Student: A phenylalanine stands out on one helix of the target, GD16088 from the melanogaster group, amid a largely hydrophobic patch. What does a 90-residue minibinder need at this site?

The target sequence is: MAGQKEEILGCDFEVRGKLPKEAFELFAVVQANTLGLRGFITQVSEEKFKGRLEGEGKVIDAFKKFILAASEFVQAIKEFIIKNLKVIKEYTYKTFEIKVERK

The starting binder is: SREEERREDEEALRIIAKRMIAKLEKYPEEDKEARLLLKIVKEVYETKEYSKYKRKLKRLERSGKFKDKKIKALAILLFALLKEMEKYEQ

The two are predicted to dock like this:
């Protein structure tokens, strides 16, 4: 029991909804960095974002809760899905960032 | 427990409010959007009137007061936090 440390969890996530890209990506960055989460977000289609979260399980849950709570403000989030949540040995990202992929 | 959740959420509010204030203070003083949101963050922190300011933020968004993308992102974060915090309002 002694030496108990906070586990680092990693997961993939998806957010579905018709969202203003720049504002939502910035919101996610601001939120994740405020919460101490690492990872990325990227838009994969007109109505879908995906990415990765690394951090404490409670904080990952808070990230999801806050994004869903924002739906009243932005009126566009249909669902937030977490996939492959598991313990990881170490962080693989240094911060939470907006990933600009292809195209 | 409920008291434990309250403490965690209030600590989250403190951290978020501090960071928002720091970011907003870097904007020029004539920036009306930044100044408006800065005032709201400070008032929320001081008064803890979460429902009142949640409704105020929604009215401001519907009337188009937040156009700058960074300021809008901060407003959305504050709204989401207030929505979670209002359950502790007395």
């Amino acid at each position: 029991m002694a030496g108990q440390k906070e586990e680092i969890l990693g997961c993939d996530f998806e957010v579905r909804g018709k969202l203003p890209k720049e504002a939502f990506e910035l919101f996610a960055v601001v939120q994740a960095n405020t919460l101490g989460l690492r990872g990325f977000i990227t838009q994969v289609s007109e109505e879908k974002f995906k990415g990765r979260l690394e951090g404490e399980g409670k904080v990952i849950d808070a990230f999801k809760k806050f994004i869903l709570a924002a739906s009243e403000f932005v009126q566009a989030i249909k669902e937030f899905i977490i996939k492959n949540l598991k313990v990881i040995k170490e962080y693989t990202y240094k911060t939470f960032e907006i990933k600009v992929e292809r195209k | 427990s409920r008291e434990e959740e309250r403490r965690e959420d209030e600590e989250a509010l403190r951290i978020i409010a501090k960071r928002m204030i720091a970011k907003l203070e870097k904007y020029p003083e004539e920036d009306k959007e930044a100044r408006l949101l800065l005032k709201i963050v400070k008032e929320v922190y001081e008064t803890k009137e979460y429902s009142k300011y949640k409704r105020k933020l929604k009215r401001l968004e519907r009337s188009g007061k937040f156009k700058d993308k960074k300021i809008k992102a901060l407003a959305i974060l504050l709204f989401a936090l207030l929505k979670e915090m209002e359950k502790y309002e007395q």

Tutor: We can compare each mutant with the parent sequence, meaning the best design so far. Every structure and effect on binding here is computed, not measured.

Student: What happens with arginine in place of the binder's Glu84?

Tutor: Predicted affinity decreases. Glu84, on helix 4, rests against target Phe66, whereas the mutant has no reliable pose. A positive charge may be unwelcome near target Lys65.

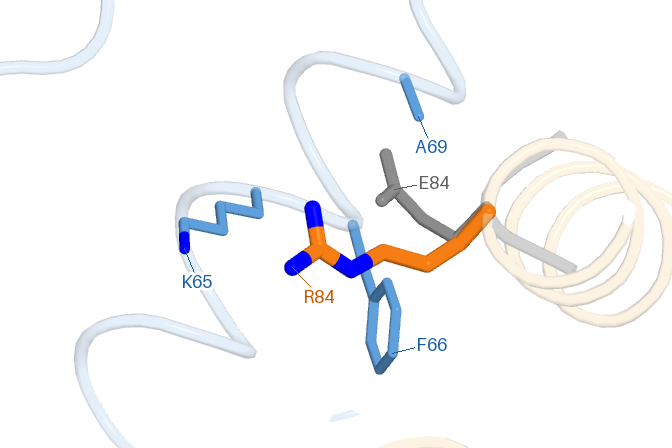
Arginine (orange) in place of Glu84 (gray), with target Lys65, Phe66 and Ala69 in blue. Here and below, any dashes link polar atoms that lie close in one sampled model; the text counts only contacts that most of the models share.

Student: And threonine in place of Ile76?

Tutor: It ranks about the same, so isoleucine stays. On helix 4, Ile76 touches target Phe27, Ala70, Phe73 and Val74. Threonine keeps only Phe27 but hydrogen-bonds to target Glu72. Other contacts come and go, and the gains may offset the losses.

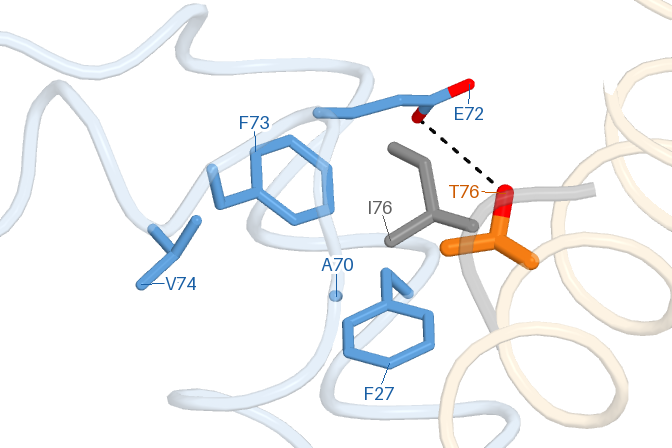
Threonine in place of Ile76, with target Phe27, Ala70, Glu72, Phe73 and Val74.

Student: What about glutamine in place of Ile16, on helix 1?

Tutor: That ranks worse. Isoleucine lies against target Thr34, and with glutamine the binder cannot be placed confidently. This spot probably prefers a nonpolar side chain.

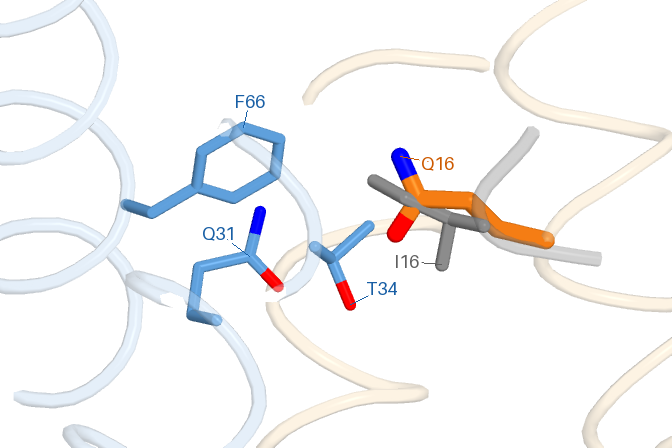
Glutamine in place of Ile16, with target Gln31, Thr34 and Phe66.

Student: Valine in place of Ala80?

Tutor: It is predicted to impair binding. This helix 4 alanine sits against target Phe66 and Ala69. Valine yields no dependable pose, perhaps because its branches lack room.

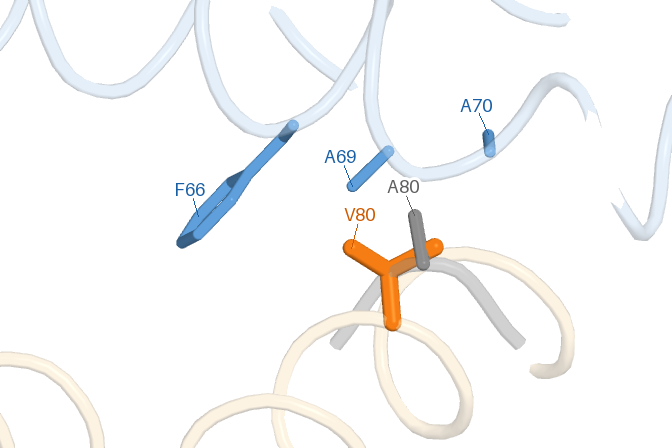
Valine in place of Ala80, with target Phe66, Ala69 and Ala70.

Student: How does arginine fare in place of Lys72?

Tutor: Predicted affinity increases, and this becomes the parent sequence. Neither residue holds a steady target contact from this helix 4 position, so the effect may be indirect. Elsewhere, binder Ile16 gains packing on target Leu35, binder Arg19 hydrogen-bonds to that leucine's backbone, and binder Lys69 meets target Leu26.

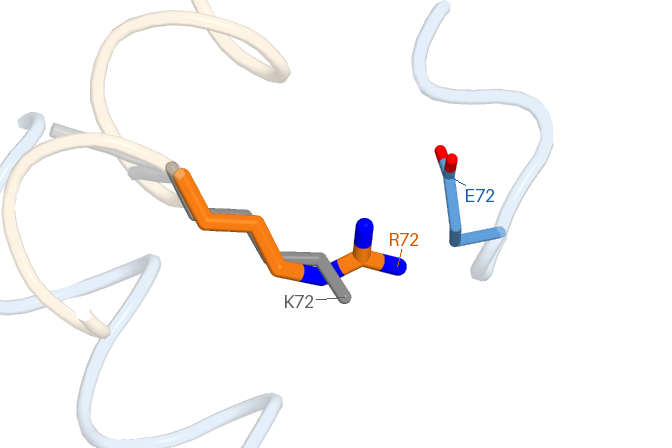
Arginine in place of Lys72, with target Glu72.

Student: Valine in place of Leu77?

Tutor: The modelled interface deteriorates sharply. Leucine extends from helix 4 to target Gln31, Thr34 and Phe66, while the mutant finds no convincing pose. Valine is shorter and less suited to helices, and either could matter.

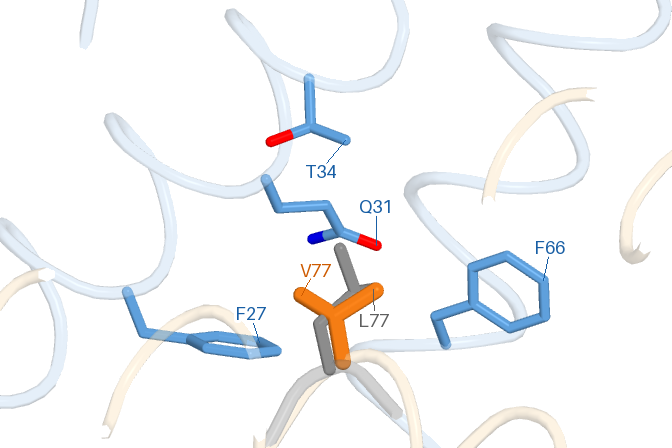
Valine in place of Leu77, overlaid on the parent's pose, with target Phe27, Gln31, Thr34 and Phe66.

Student: And serine in place of Leu81, one turn along?

Tutor: It ranks far worse. Leu81 leans on target Phe66, and with serine the binder's placement becomes uncertain. A small hydroxyl side chain probably cannot cover that ring as leucine does.

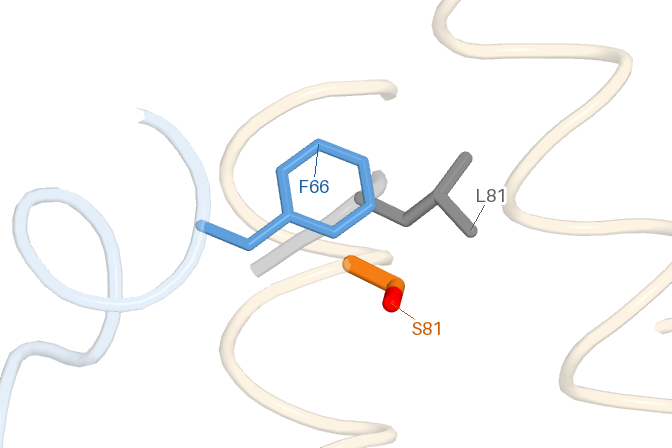
Serine in place of Leu81, with target Phe66.

Student: What does threonine do in place of Glu84?

Tutor: It is computed to be very unfavorable. In this parent sequence, glutamate lies along target Lys65, Phe66 and Ala69, but the mutant has no trustworthy pose. Since arginine also loses, glutamate's reach and charge may both count.

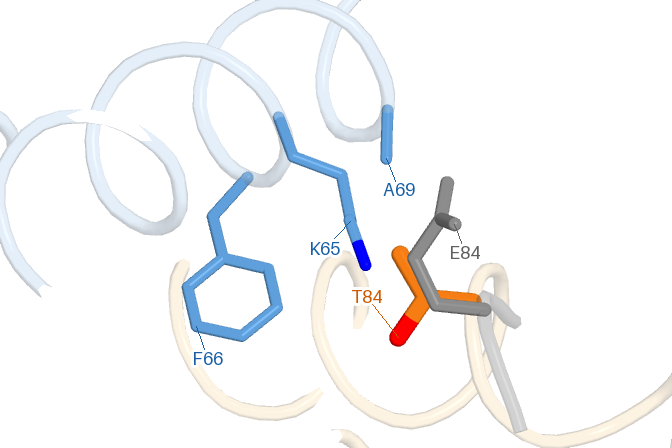
Threonine in place of Glu84, with target Lys65, Phe66 and Ala69.

Student: Glutamate in place of Met20?

Tutor: Predicted affinity decreases greatly, and no reliable pose emerges. Met20, on helix 1, only grazes target Thr34, so its contacts don't explain the size of the loss. Putting a charge in nonpolar surroundings might.

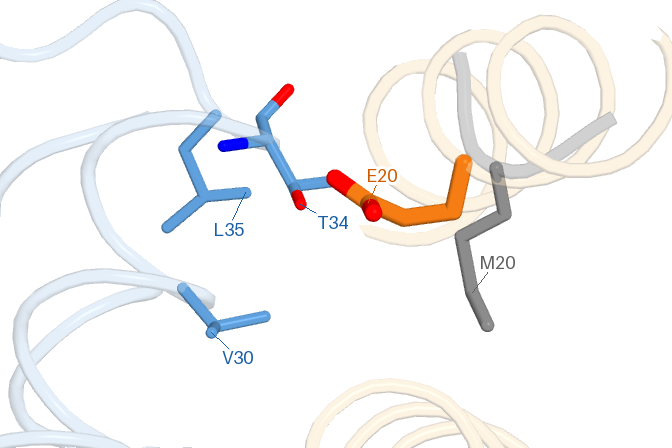
Glutamate in place of Met20, overlaid on the parent's pose, with target Val30, Thr34 and Leu35.

Student: What about leucine in place of Glu61, on helix 3?

Tutor: The modelled interface improves greatly, making this the parent sequence. Glutamate has no steady contact in the preceding parent, whereas leucine settles against target Phe73, and binder Arg72 gains a hydrogen bond to that residue's backbone. The aromatic ring likely prefers a hydrocarbon neighbor to a charged one.

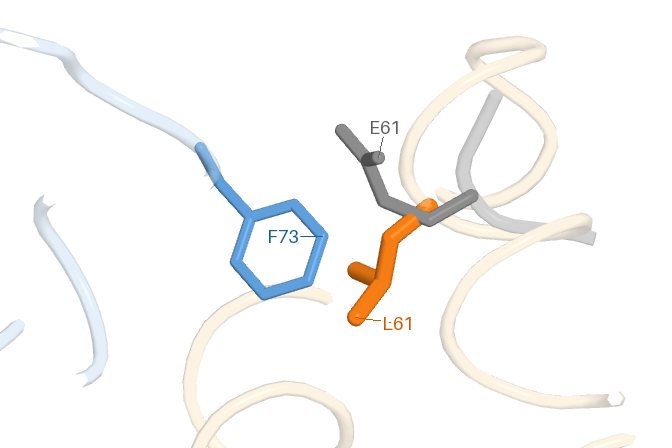
Leucine in place of Glu61, with the old binder overlaid on the new pose beside target Phe73.

Student: Valine in place of Ala73?

Tutor: That ranks far worse. This helix 4 alanine nestles against target Phe27 and Val30, and its backbone hydrogen-bonds to target Gln31. Valine keeps the packing but loses the bond. Binder Glu8 also loses its salt bridge to target Lys58, although binder Ile16 reaches target Phe66. The added bulk may shift the binder.

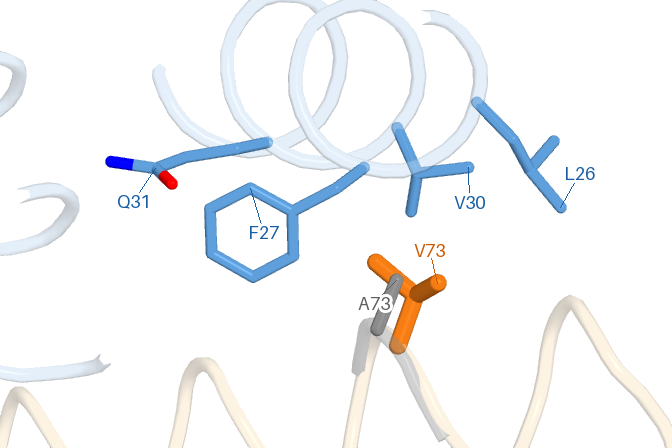
Valine in place of Ala73, with target Leu26, Phe27, Val30 and Gln31.

Student: How does threonine in place of Ile76 fare in this parent sequence?

Tutor: Here it is predicted to impair binding. Threonine still touches target Phe27 and Ala70 but lets go of target Phe73, and binder Arg72 loses its hydrogen bond. The change is neutral in the starting design, so isoleucine may matter more once its neighbors engage Phe73 this way.

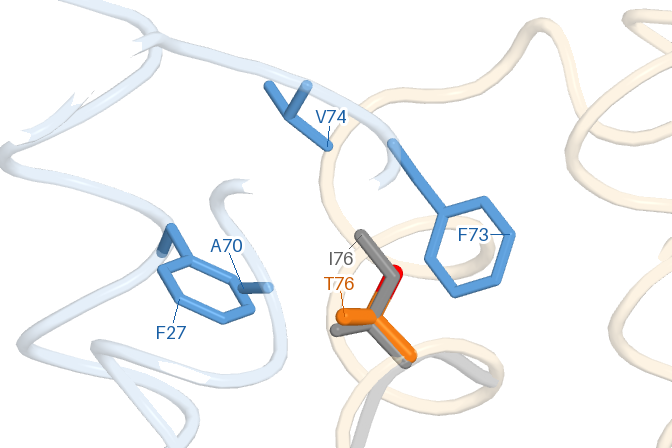
Threonine in place of Ile76, with target Phe27, Ala70, Phe73 and Val74.

Student: Alanine in place of Ile16?

Tutor: Predicted affinity decreases steeply. Isoleucine presses on target Leu35, while alanine merely brushes it and Thr34. Despite new contacts from binder Asp9 and Ala80, the polar links from binder Glu8, Arg72 and Ala73 disappear. Taken with glutamine, this suggests a need for both size and hydrophobicity.

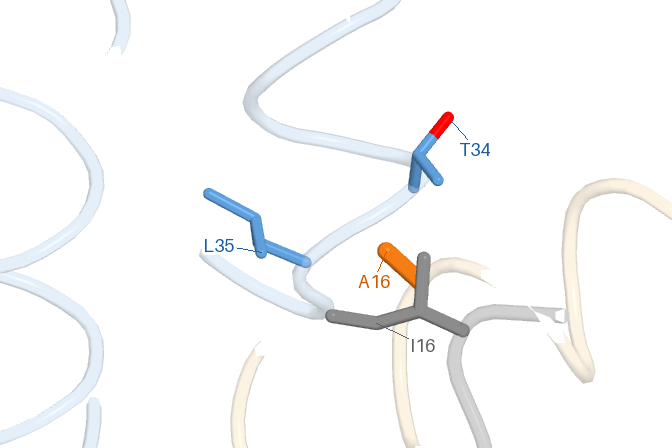
Alanine in place of Ile16, with target Thr34 and Leu35.

Student: And glutamine in place of Leu61?

Tutor: The modelled interface deteriorates markedly. Glutamine gives up leucine's hold on target Phe73, and binder Lys58 and Arg72 lose that residue too. Gains elsewhere do not compensate. Like glutamate, glutamine seems too polar here.

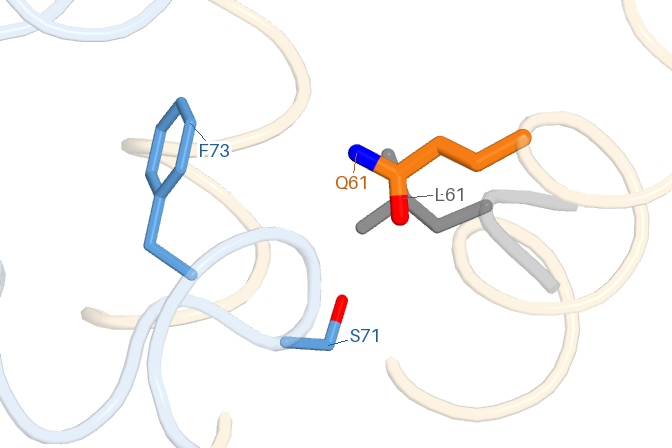
Glutamine in place of Leu61, with target Ser71 and Phe73.

Student: Arginine in place of Glu8, on helix 1?

Tutor: It is computed to be unfavorable. Glutamate forms a salt bridge with target Lys58, which arginine hardly contacts. Trading attraction for like charges is the probable cost.

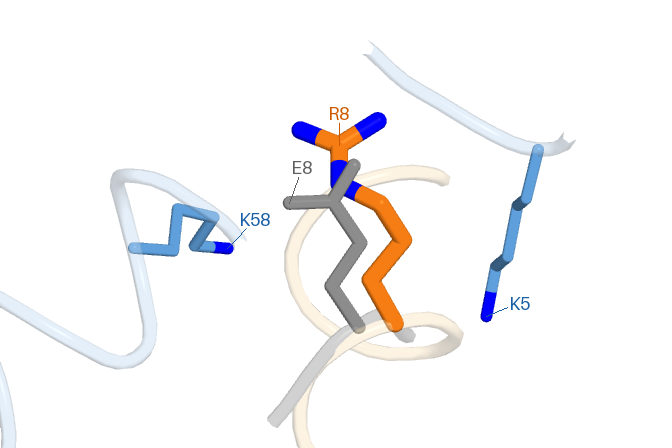
Arginine in place of Glu8, with target Lys5 and Lys58.

Student: Tyrosine in place of Arg19?

Tutor: This mutant ranks far worse. From helix 1, arginine rests on target Thr34 and hydrogen-bonds to the backbone of target Thr34 and Leu35. Tyrosine leaves the pose unresolved, presumably because its rigid ring cannot reproduce those bonds.

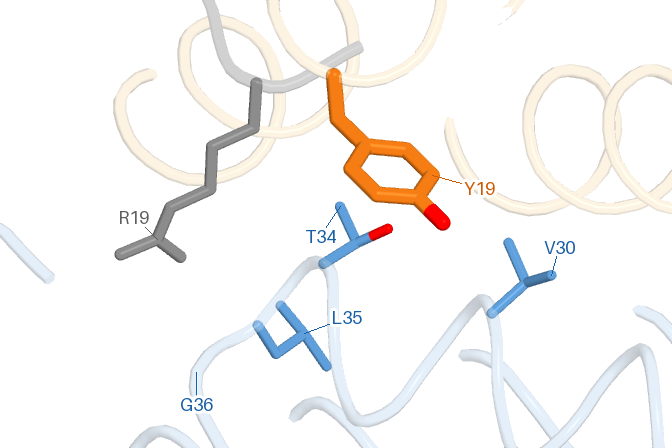
Tyrosine in place of Arg19, with target Val30, Thr34, Leu35 and Gly36.

Student: What about phenylalanine in place of Leu61?

Tutor: Predicted affinity decreases. Like leucine, phenylalanine contacts target Phe73, but binder Arg72 loses its hydrogen bond there. Shape appears to matter alongside hydrophobicity.

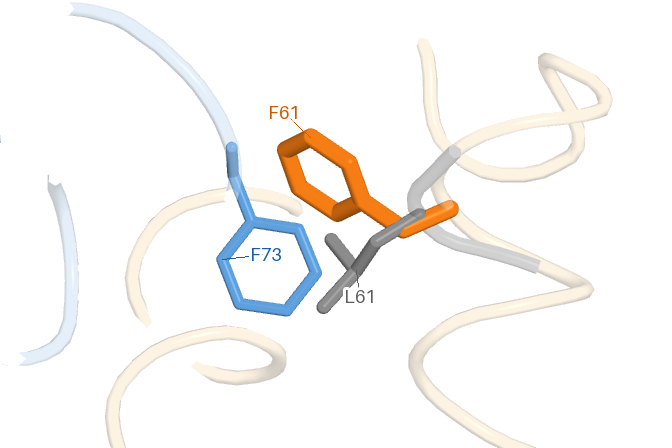
Phenylalanine in place of Leu61, with target Phe73.

Student: Which design ranks best overall?

Tutor: The one with arginine in place of Lys72 and leucine in place of Glu61, which ranks far better than the start and has a confidently predicted interface.

Its sequence is: SREEERREDEEALRIIAKRMIAKLEKYPEEDKEARLLLKIVKEVYETKEYSKYKRKLKRLLRSGKFKDKKIRALAILLFALLKEMEKYEQ

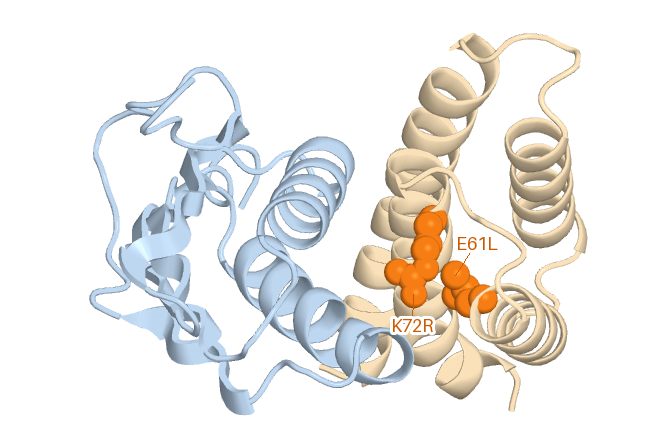
The final complex, with the target pale blue, the binder pale orange and the side chains that differ from the start as orange spheres.

Student: So what does this target want from a binder?

Tutor: The predictions favor a hydrophobic face on binder helix 4, with Ile76 against target Phe27 and Phe73, Leu77 and Leu81 against target Phe66, and small alanines at 73 and 80. Target Phe73 is best served by binder Leu61 against its side chain and Arg72 at its backbone. On binder helix 1, they favor bulky, nonpolar Ile16 and hydrogen-bonding Arg19 near target Thr34 and Leu35, plus acidic Glu8 opposite target Lys58.

They also favor keeping binder Met20 and Glu84, though neither has a steady target contact in the final model. They argue against enlarging the two alanines, shortening the hydrophobic side chains or making them polar, putting phenylalanine at 61 or tyrosine at 19, and reversing the charge at 8 or 84.